The target is antirestriction protein ArdC from Litorivivens, possibly a single domain of it.

Target sequence: MIRHFVLLKWNQTLSEEQLTTFNAAYAALPEQVTSIRNIAHGPDKQFYPGNYDYVLMLDFDNKADLDDYVASPAHAELLEKVVGPFLEGWAIAQIEI

Starting minibinder sequence: SMSDREKAIAYGLEVASKFKSGEISEEEFIRGVFEVARMAVLSPEADAKDIIEATLEAVAELLGEEDPTYKLFEKNLLMATQ

This is the structural model for those sequences.
């Protein structure tokens, strides 16, 4: 199984409405991309300095399913029209579990 | 016939050139950059990392690393795999 991590840094302070929209968009991904086996997402708890602002974790059976997610219309729409305009930076990683 | 790597590079150069010249909108440009990412990750012939890096190198050679169009291309291409 492949675990895909995404850490996000916002370019601005999000309004409550914007954050609610982002939470809903991430929560909807498994219905749009059925190869997603597990999801976790949400704003970082800010326990330590230097943390990112938001976290996404997705599990896939294999790399081909991760590639299918990256290529999917749902992923493209999320980044192009929802989250991407607010991104200052990101970090990604994949591990085998 | 062109390899998947050659197709992605050619399309990336086309998208970057058309945006630089004003032929396409920023929205059309971003869609085009995401299509390069899609071509890279769906290729059965080569690793997506190799295709993406080669495309970035080609566009950087065309425009220069400091060119605003190159920087926008790089940002969106790297963002597309998150």
């Amino acid at each position: 199984m492949i675990r895909h991590f995404v850490l996000l840094k916002w370019n601005q302070t999000l309004s409550e409405e914007q954050l609610t929209t982002f939470n809903a968009a991430y929560a909807a991904l498994p219905e749009q991309v059925t190869s997603i086996r597990n999801i976790a997402h949400g704003p970082d708890k800010q326990f330590y300095p230097g943390n990112y602002d938001y976290v996404l974790m997705l599990d896939f059976d294999n790399k081909a399913d991760l590639d299918d997610y990256v290529a999917s219309p749902a992923h493209a729409e999320l980044l192009e029209k929802v989250v991407g305009p607010f991104l200052e930076g990101w970090a990604i990683a994949q591990i085998e579990i | 016939s062109m390899s998947d790597r050659e197709k992605a590079i050619a399309y990336g150069l086309e998208v970057a050139s058309k945006f630089k010249s004003g032929e396409i909108s920023e929205e059309e440009f971003i869609r085009g950059v995401f299509e390069v990412a899609r071509m890279a990750v769906l290729s059965p012939e080569a690793d997506a990392k190799d295709i993406i890096e080669a495309t970035l190198e080609a566009v950087a050679e065309l425009l220069g690393e400091e060119d605003p169009t190159y920087k926008l291309f790089e940002k969106n291409l790297l963002m597309a795999t998150q």

Every structure and every verdict on binding here comes from a computed prediction, not a measurement.

## Step 1: T81L

What does the swap T81L, at the end of the binder's helix 4, do to the complex?

Predicted affinity rises, and this design becomes the running best. Threonine rests against the target's V70, whereas leucine lightly reaches H4, V70 and I92. A larger nonpolar side chain probably suits this mostly hydrophobic patch. Elsewhere, binder R31 gains a salt bridge to target E80, which may contribute.

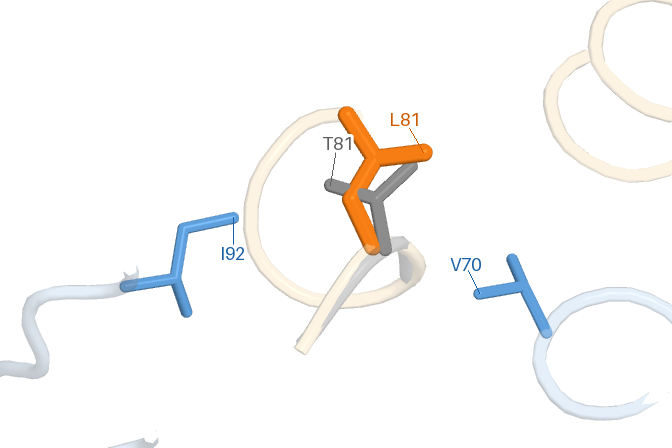
T81L is shown with the old side chain in gray, the new one in orange, and the target's V70 and I92 in blue. These views use one predicted model apiece and draw its polar contacts as dashes; the discussion ignores those that don't recur across predictions.

## Step 2: A80D

How does an acidic residue fare when A80D brings it into the binder's helix 4?

Predicted affinity holds about level, so A80 stays. Alanine grazes the target's V70, H75 and L79, while aspartate settles against L79 alone. Binder F34 also trades its contact with target E80 for one with A71, and these shifts may offset each other.

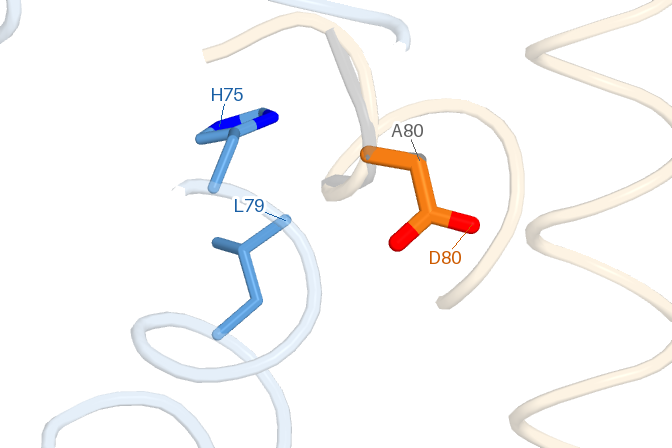
A80D is shown beside the target's H75 and L79.

## Step 3: M79Y

What follows when M79Y puts an aromatic ring on the binder's helix 4?

The swap is predicted to destabilize the complex and is dropped. Tyrosine keeps methionine's contacts with target L87 and W90, adds one with L79, and hydrogen bonds to the backbone of L79 and G84. Binder F34, however, loses contact with target A76. Fitting the rigid ring may disturb nearby packing by more than the new bonds repay.

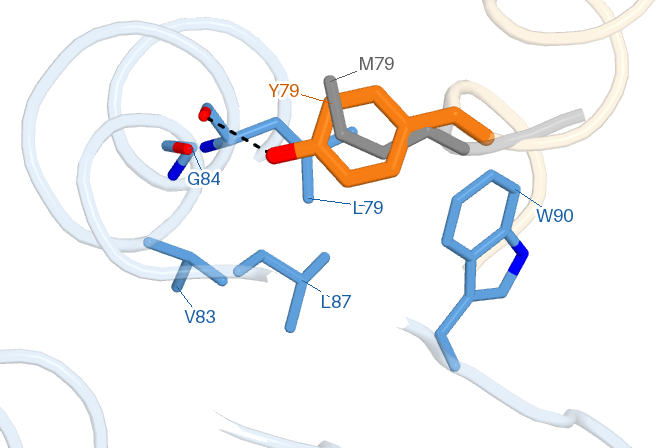
M79Y appears among the target's L79, V83, G84, L87 and W90.

## Step 4: L81G

What happens when L81G removes this binder side chain altogether?

Predicted affinity falls sharply, and leucine stays. Its light contacts with target H4, V70 and I92 give way to a backbone hydrogen bond to H4. The backbone of binder A80 gains a bond to target H75, and that of binder Q82 switches from H75 to H4 as Q82 also meets target W90. These gains apparently cannot replace the nonpolar side chain, and glycine may also loosen the helix.

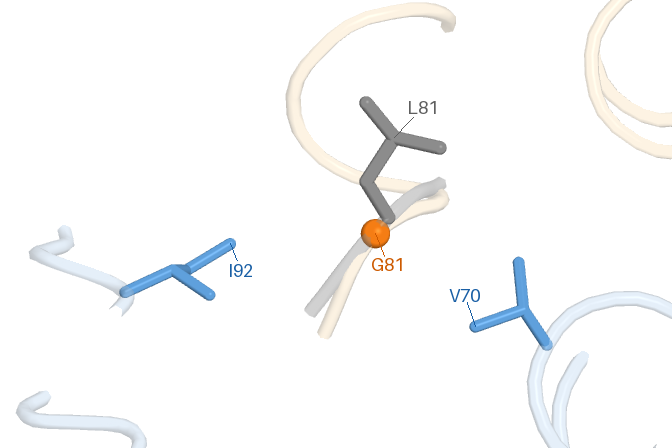
L81G is drawn with the target's V70 and I92.

## Step 5: L78M

Does it matter when L78M exchanges leucine for methionine in the binder's helix 4?

The predicted stability of the complex hardly changes, and L78 remains. Both residues only brush the target's W90, so these similarly sized nonpolar side chains seem to do the same job.

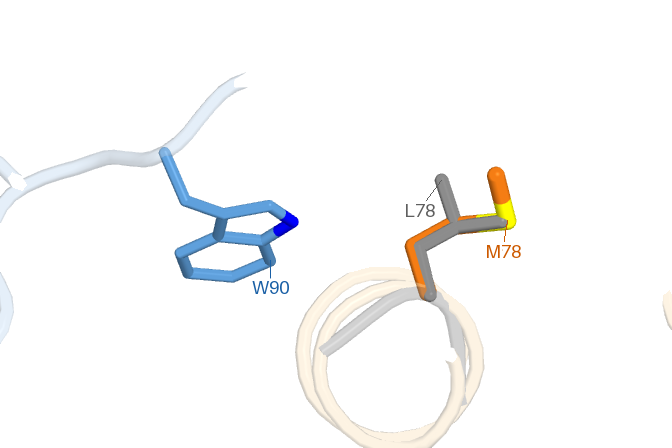
L78M is shown next to the target's W90.

## Step 6: K75R

What comes of K75R, which trades one positive side chain for another in the binder's helix 4?

This swap is predicted to stabilize the complex and joins the running best. Lysine lies against the target's W90. Arginine keeps that contact and adds hydrogen bonds to the backbone of target L87 and E88. Its broad, flat guanidinium group probably helps by engaging more of this surface.

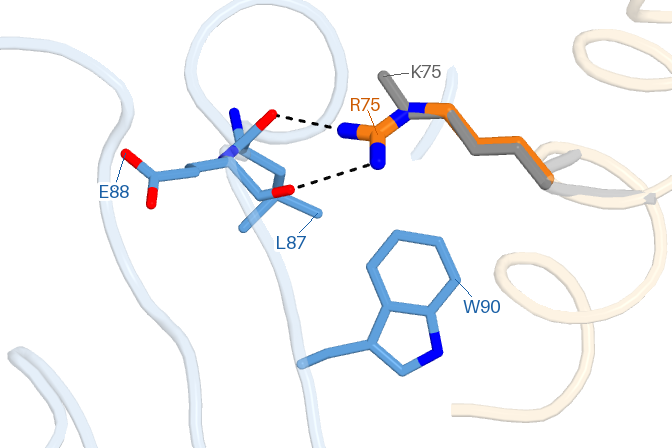
K75R appears with the target's L87, E88 and W90.

## Step 7: R75W

How does the complex respond when R75W makes the same binder position aromatic?

Predicted affinity stays about the same, and the running best keeps arginine. Tryptophan gives up the backbone hydrogen bonds to target L87 and E88 but lies against both residues, as well as W90. Broad packing can apparently stand in for those bonds, and a positive charge does not seem essential.

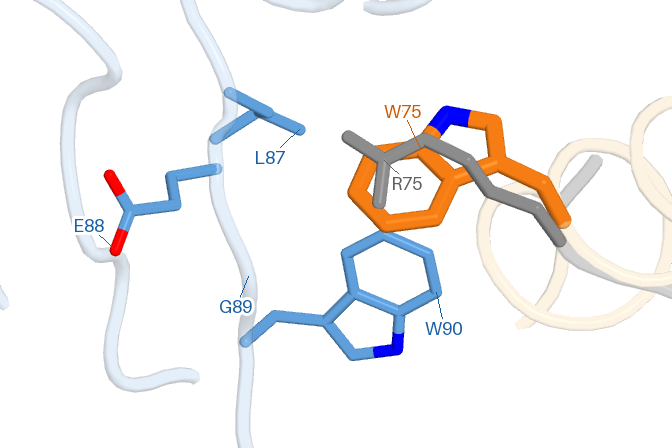
R75W is drawn beside the target's L87, E88, G89 and W90.

## Step 8: R75L

And what of R75L, which gives the binder a leucine there?

Predicted affinity falls, so arginine is retained. Leucine still meets the target's W90 but neither bonds to nor rests on L87 and E88. It probably lacks the reach of arginine or tryptophan, and a new contact between binder Q82 and target W90 does not make up the difference.

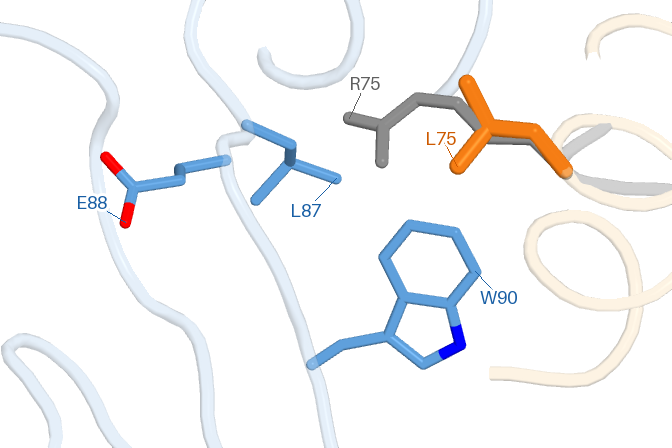
R75L is shown with the target's L87, E88 and W90.

## Step 9: F34A

What is the effect of F34A, in the binder's helix 2?

The complex is predicted to be less stable, and F34 is kept. The phenylalanine ring spreads across A76, L79 and E80 on a target helix, while alanine makes no lasting contact with the target. The methyl group likely leaves a gap where the ring buries surface.

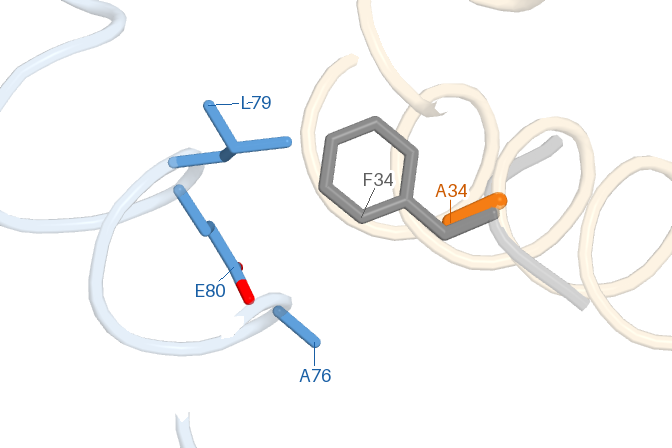
F34A appears with the target's A76, L79 and E80.

## Step 10: L78V

How does L78V, a swap to a shorter branched residue in the binder's helix 4, turn out?

It is predicted to destabilize the complex and is not carried forward. Valine sits more firmly against target W90 than leucine does, so the contacts do not explain the result. One possibility is that valine, branched at its beta carbon, suits the helix less well than leucine or methionine.

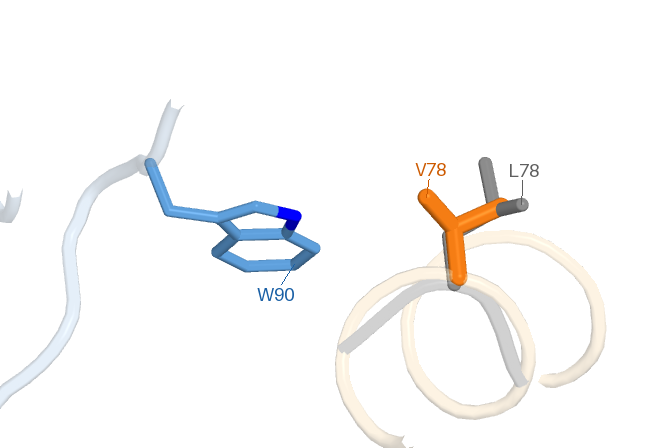
L78V is drawn next to the target's W90.

## Step 11: L81I

What changes when L81I moves the branch point of this binder side chain?

Predicted affinity barely moves, and leucine stays. Isoleucine presses on target V70 and I92, which leucine only skims along with H4. Binder V41 gains contact with target A71, and binder Q82 with target W90, but binder R75 loses its hydrogen bond to target E88. Either nonpolar isomer seems to serve.

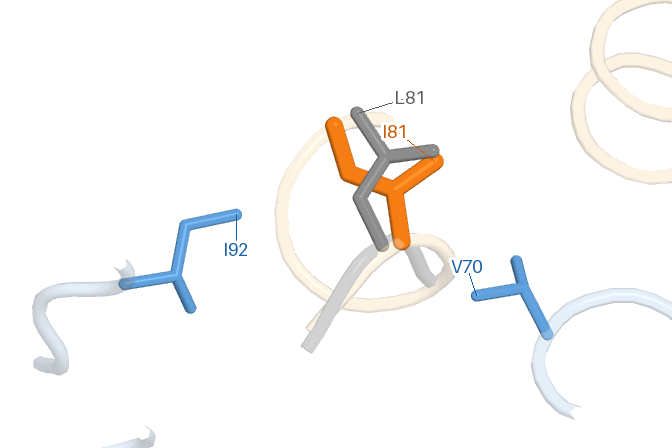
L81I is shown with the target's V70 and I92.

## Step 12: V41N

What does V41N do by placing an amide in the binder's helix 2?

Predicted affinity falls steeply, and V41 remains. Both residues lie against the target's D67 and V70, and binder Q82 even gains contact with target W90, so the contacts alone give no reason. A plausible cost is burying a polar amide beside V70 with no hydrogen bond to the target in return.

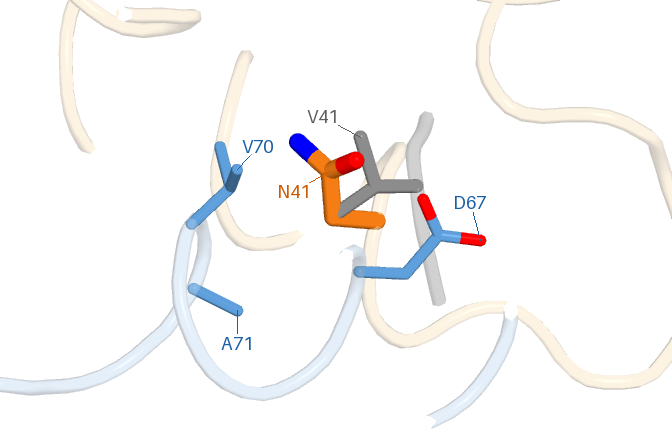
V41N appears beside the target's D67, V70 and A71.

## Step 13: V41M

How does a longer nonpolar side chain fare at that binder position, with V41M?

The swap is predicted to destabilize the complex, so valine stays. Methionine meets the same target residues, D67 and V70, leaving the cause uncertain. The loss is milder than with asparagine, which suggests that the site prefers a side chain that is both nonpolar and compact.

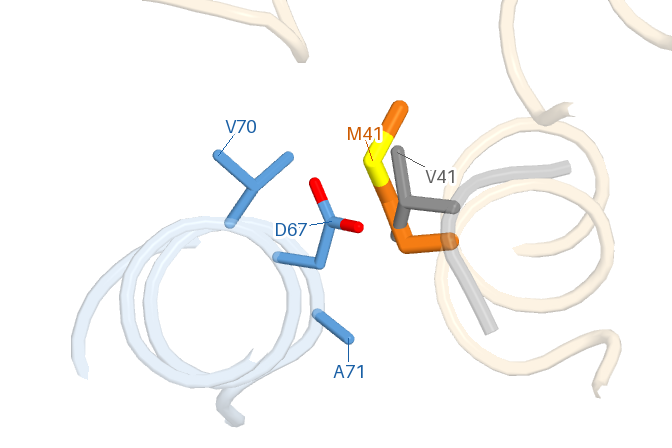
V41M is drawn with the target's D67, V70 and A71.

## Step 14: Q82I

What results from Q82I, at the binder's C-terminus just beyond helix 4?

Predicted affinity rises, and I82 enters the running best. Glutamine contacts target V6 and L79, with a backbone hydrogen bond to H75. Isoleucine keeps V6 and L79, adds W90 and I92, and bonds through its backbone to H4 instead. Binder M79 also picks up target G84. A compact branched side chain probably fits better against the nonpolar face of the target's strands.

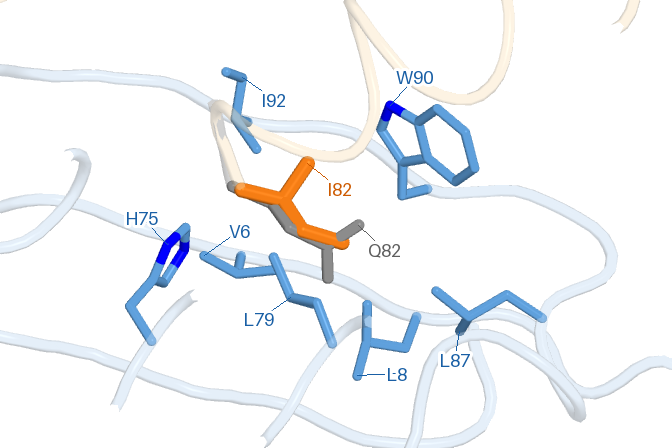
Q82I is shown among the target's V6, L8, H75, L79, L87, W90 and I92.

## Step 15: E27K

What does reversing a charge in the binder's helix 2 with E27K bring?

Predicted affinity is essentially unchanged, and E27 stays. Glutamate sits near the like-charged target E80, which lysine only grazes. Binder R31 gains packing against E80, and binder R75 regains its bond to target E88, but binder I30, M79 and I82 lose touch with target E80, G84 and V6, respectively. Any relief of repulsion may be small or offset.

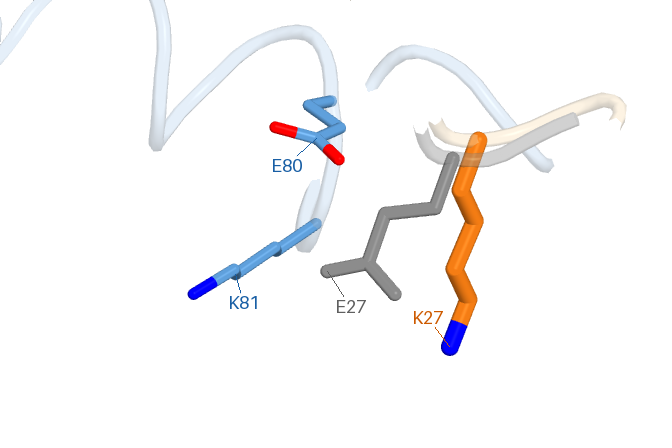
E27K appears with the target's E80 and K81.

## Step 16: I82T

How does I82T, which gives the binder's terminal residue a hydroxyl group, compare?

The complex is predicted to be about as stable as before, and isoleucine is retained. Threonine keeps the backbone bond to target H4 and the contacts with V6, W90 and I92, but loses L79. Binder I30 also parts from target E80. Since threonine and isoleucine are both beta-branched, shape may count for more here than a wholly nonpolar surface.

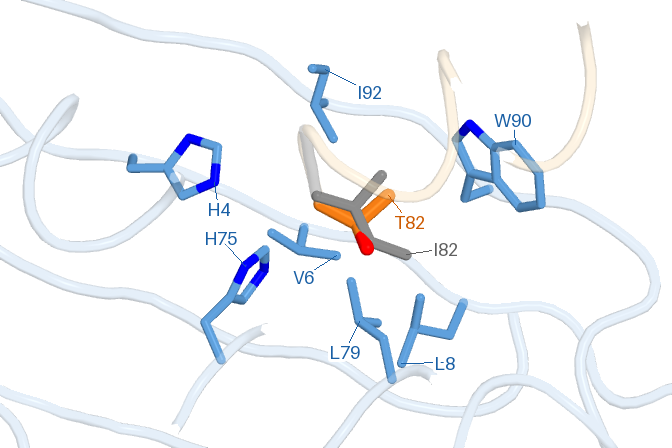
I82T is drawn among the target's H4, V6, L8, H75, L79, W90 and I92.

## Step 17: L81I

What does L81I do now that its binder neighbor is I82?

Once again predicted affinity holds steady, and L81 remains. Leucine's glancing contacts with target H4, V70, H75 and I92 become firmer ones with V70 and I92, and binder V41 reaches target A71. The isomers appear interchangeable beside either neighbor.

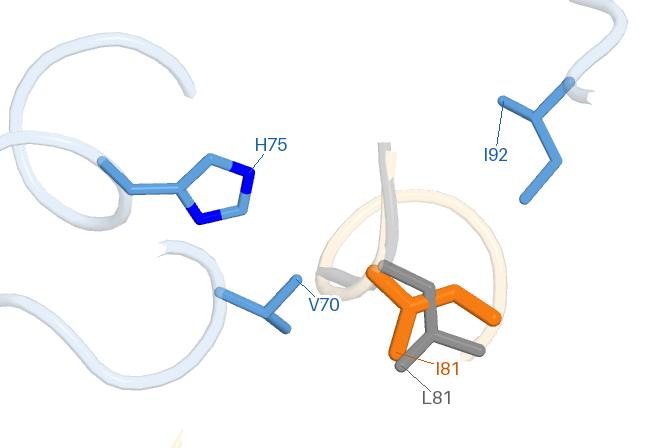
L81I is shown beside the target's V70, H75 and I92.

## Step 18: R31E

What happens when R31E turns a positive residue negative in the binder's helix 2?

There is no clear change in predicted affinity, so R31 stays. Arginine forms a salt bridge with target E80 but lies near the positive target K81. Glutamate loses the bridge and exchanges that repulsion for one with E80. The contacts would suggest a loss, so these charges probably contribute little, perhaps because water screens them.

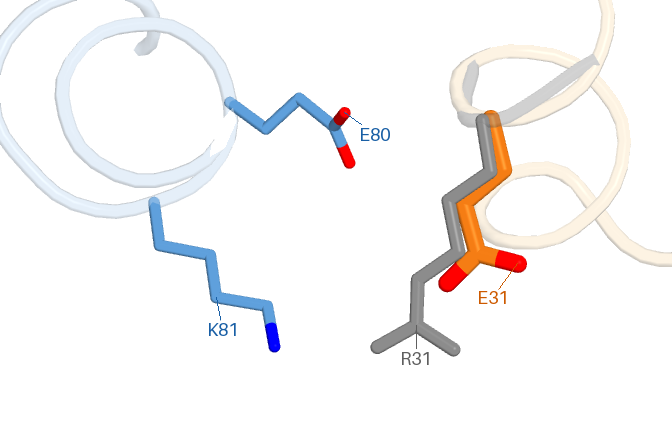
R31E appears next to the target's E80 and K81.

## Step 19: R38S

How does shortening a side chain in the binder's helix 2 with R38S play out?

Predicted affinity remains about level, and the running best keeps R38. Serine rests on the target's A71 as arginine does, although binder I82 loses contact with target V6. Arginine's length and charge seem unnecessary for this contact.

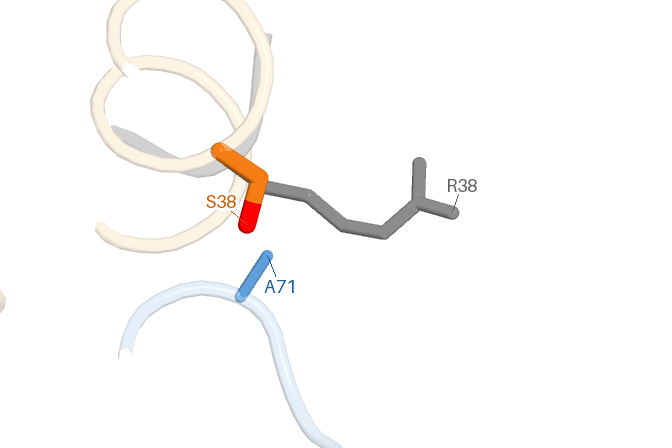
R38S is drawn with the target's A71.

## The overall best design

The best design carries T81L, K75R and Q82I, and its predicted affinity is far above that of the start, with a confidently modelled interface.

Final sequence: SMSDREKAIAYGLEVASKFKSGEISEEEFIRGVFEVARMAVLSPEADAKDIIEATLEAVAELLGEEDPTYKLFERNLLMALI

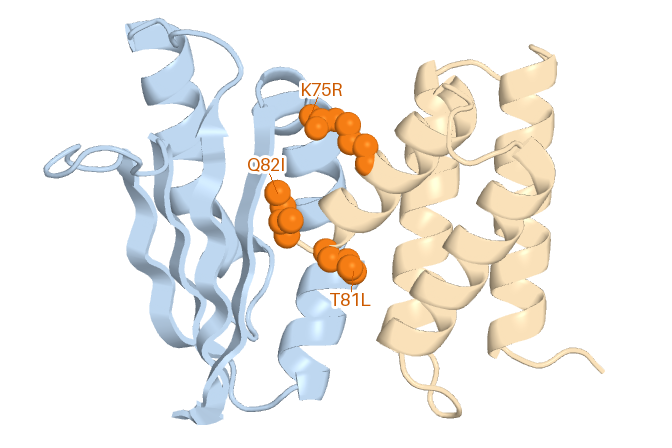
The whole final complex is shown with the target in pale blue, the binder in pale orange, and the side chains that differ from the start as orange spheres.

## What this target wants from a binder

On the binder's helix 4 and terminus, the predictions favor a long, flat-ended side chain at 75, arginine or tryptophan, that reaches target L87 and E88 as well as W90. They favor leucine or isoleucine at 81, facing target V70 and I92, and a beta-branched isoleucine or threonine at 82, against target V6, W90 and I92. Methionine is preferred at binder position 79, and leucine or methionine at 78.

On helix 2, they favor a large ring such as F34 against target A76 and L79, and the compact, nonpolar V41 against target D67 and V70. The individual charge changes at binder positions 27, 31, 38 and 80 make little predicted difference.

The predictions weigh most heavily against glycine at binder position 81 and asparagine at 41, and also against alanine at 34, methionine at 41, leucine at 75, valine at 78 and tyrosine at 79. Overall, they appear to reward side chains whose size and shape match the target's surface more reliably than added hydrogen bonds.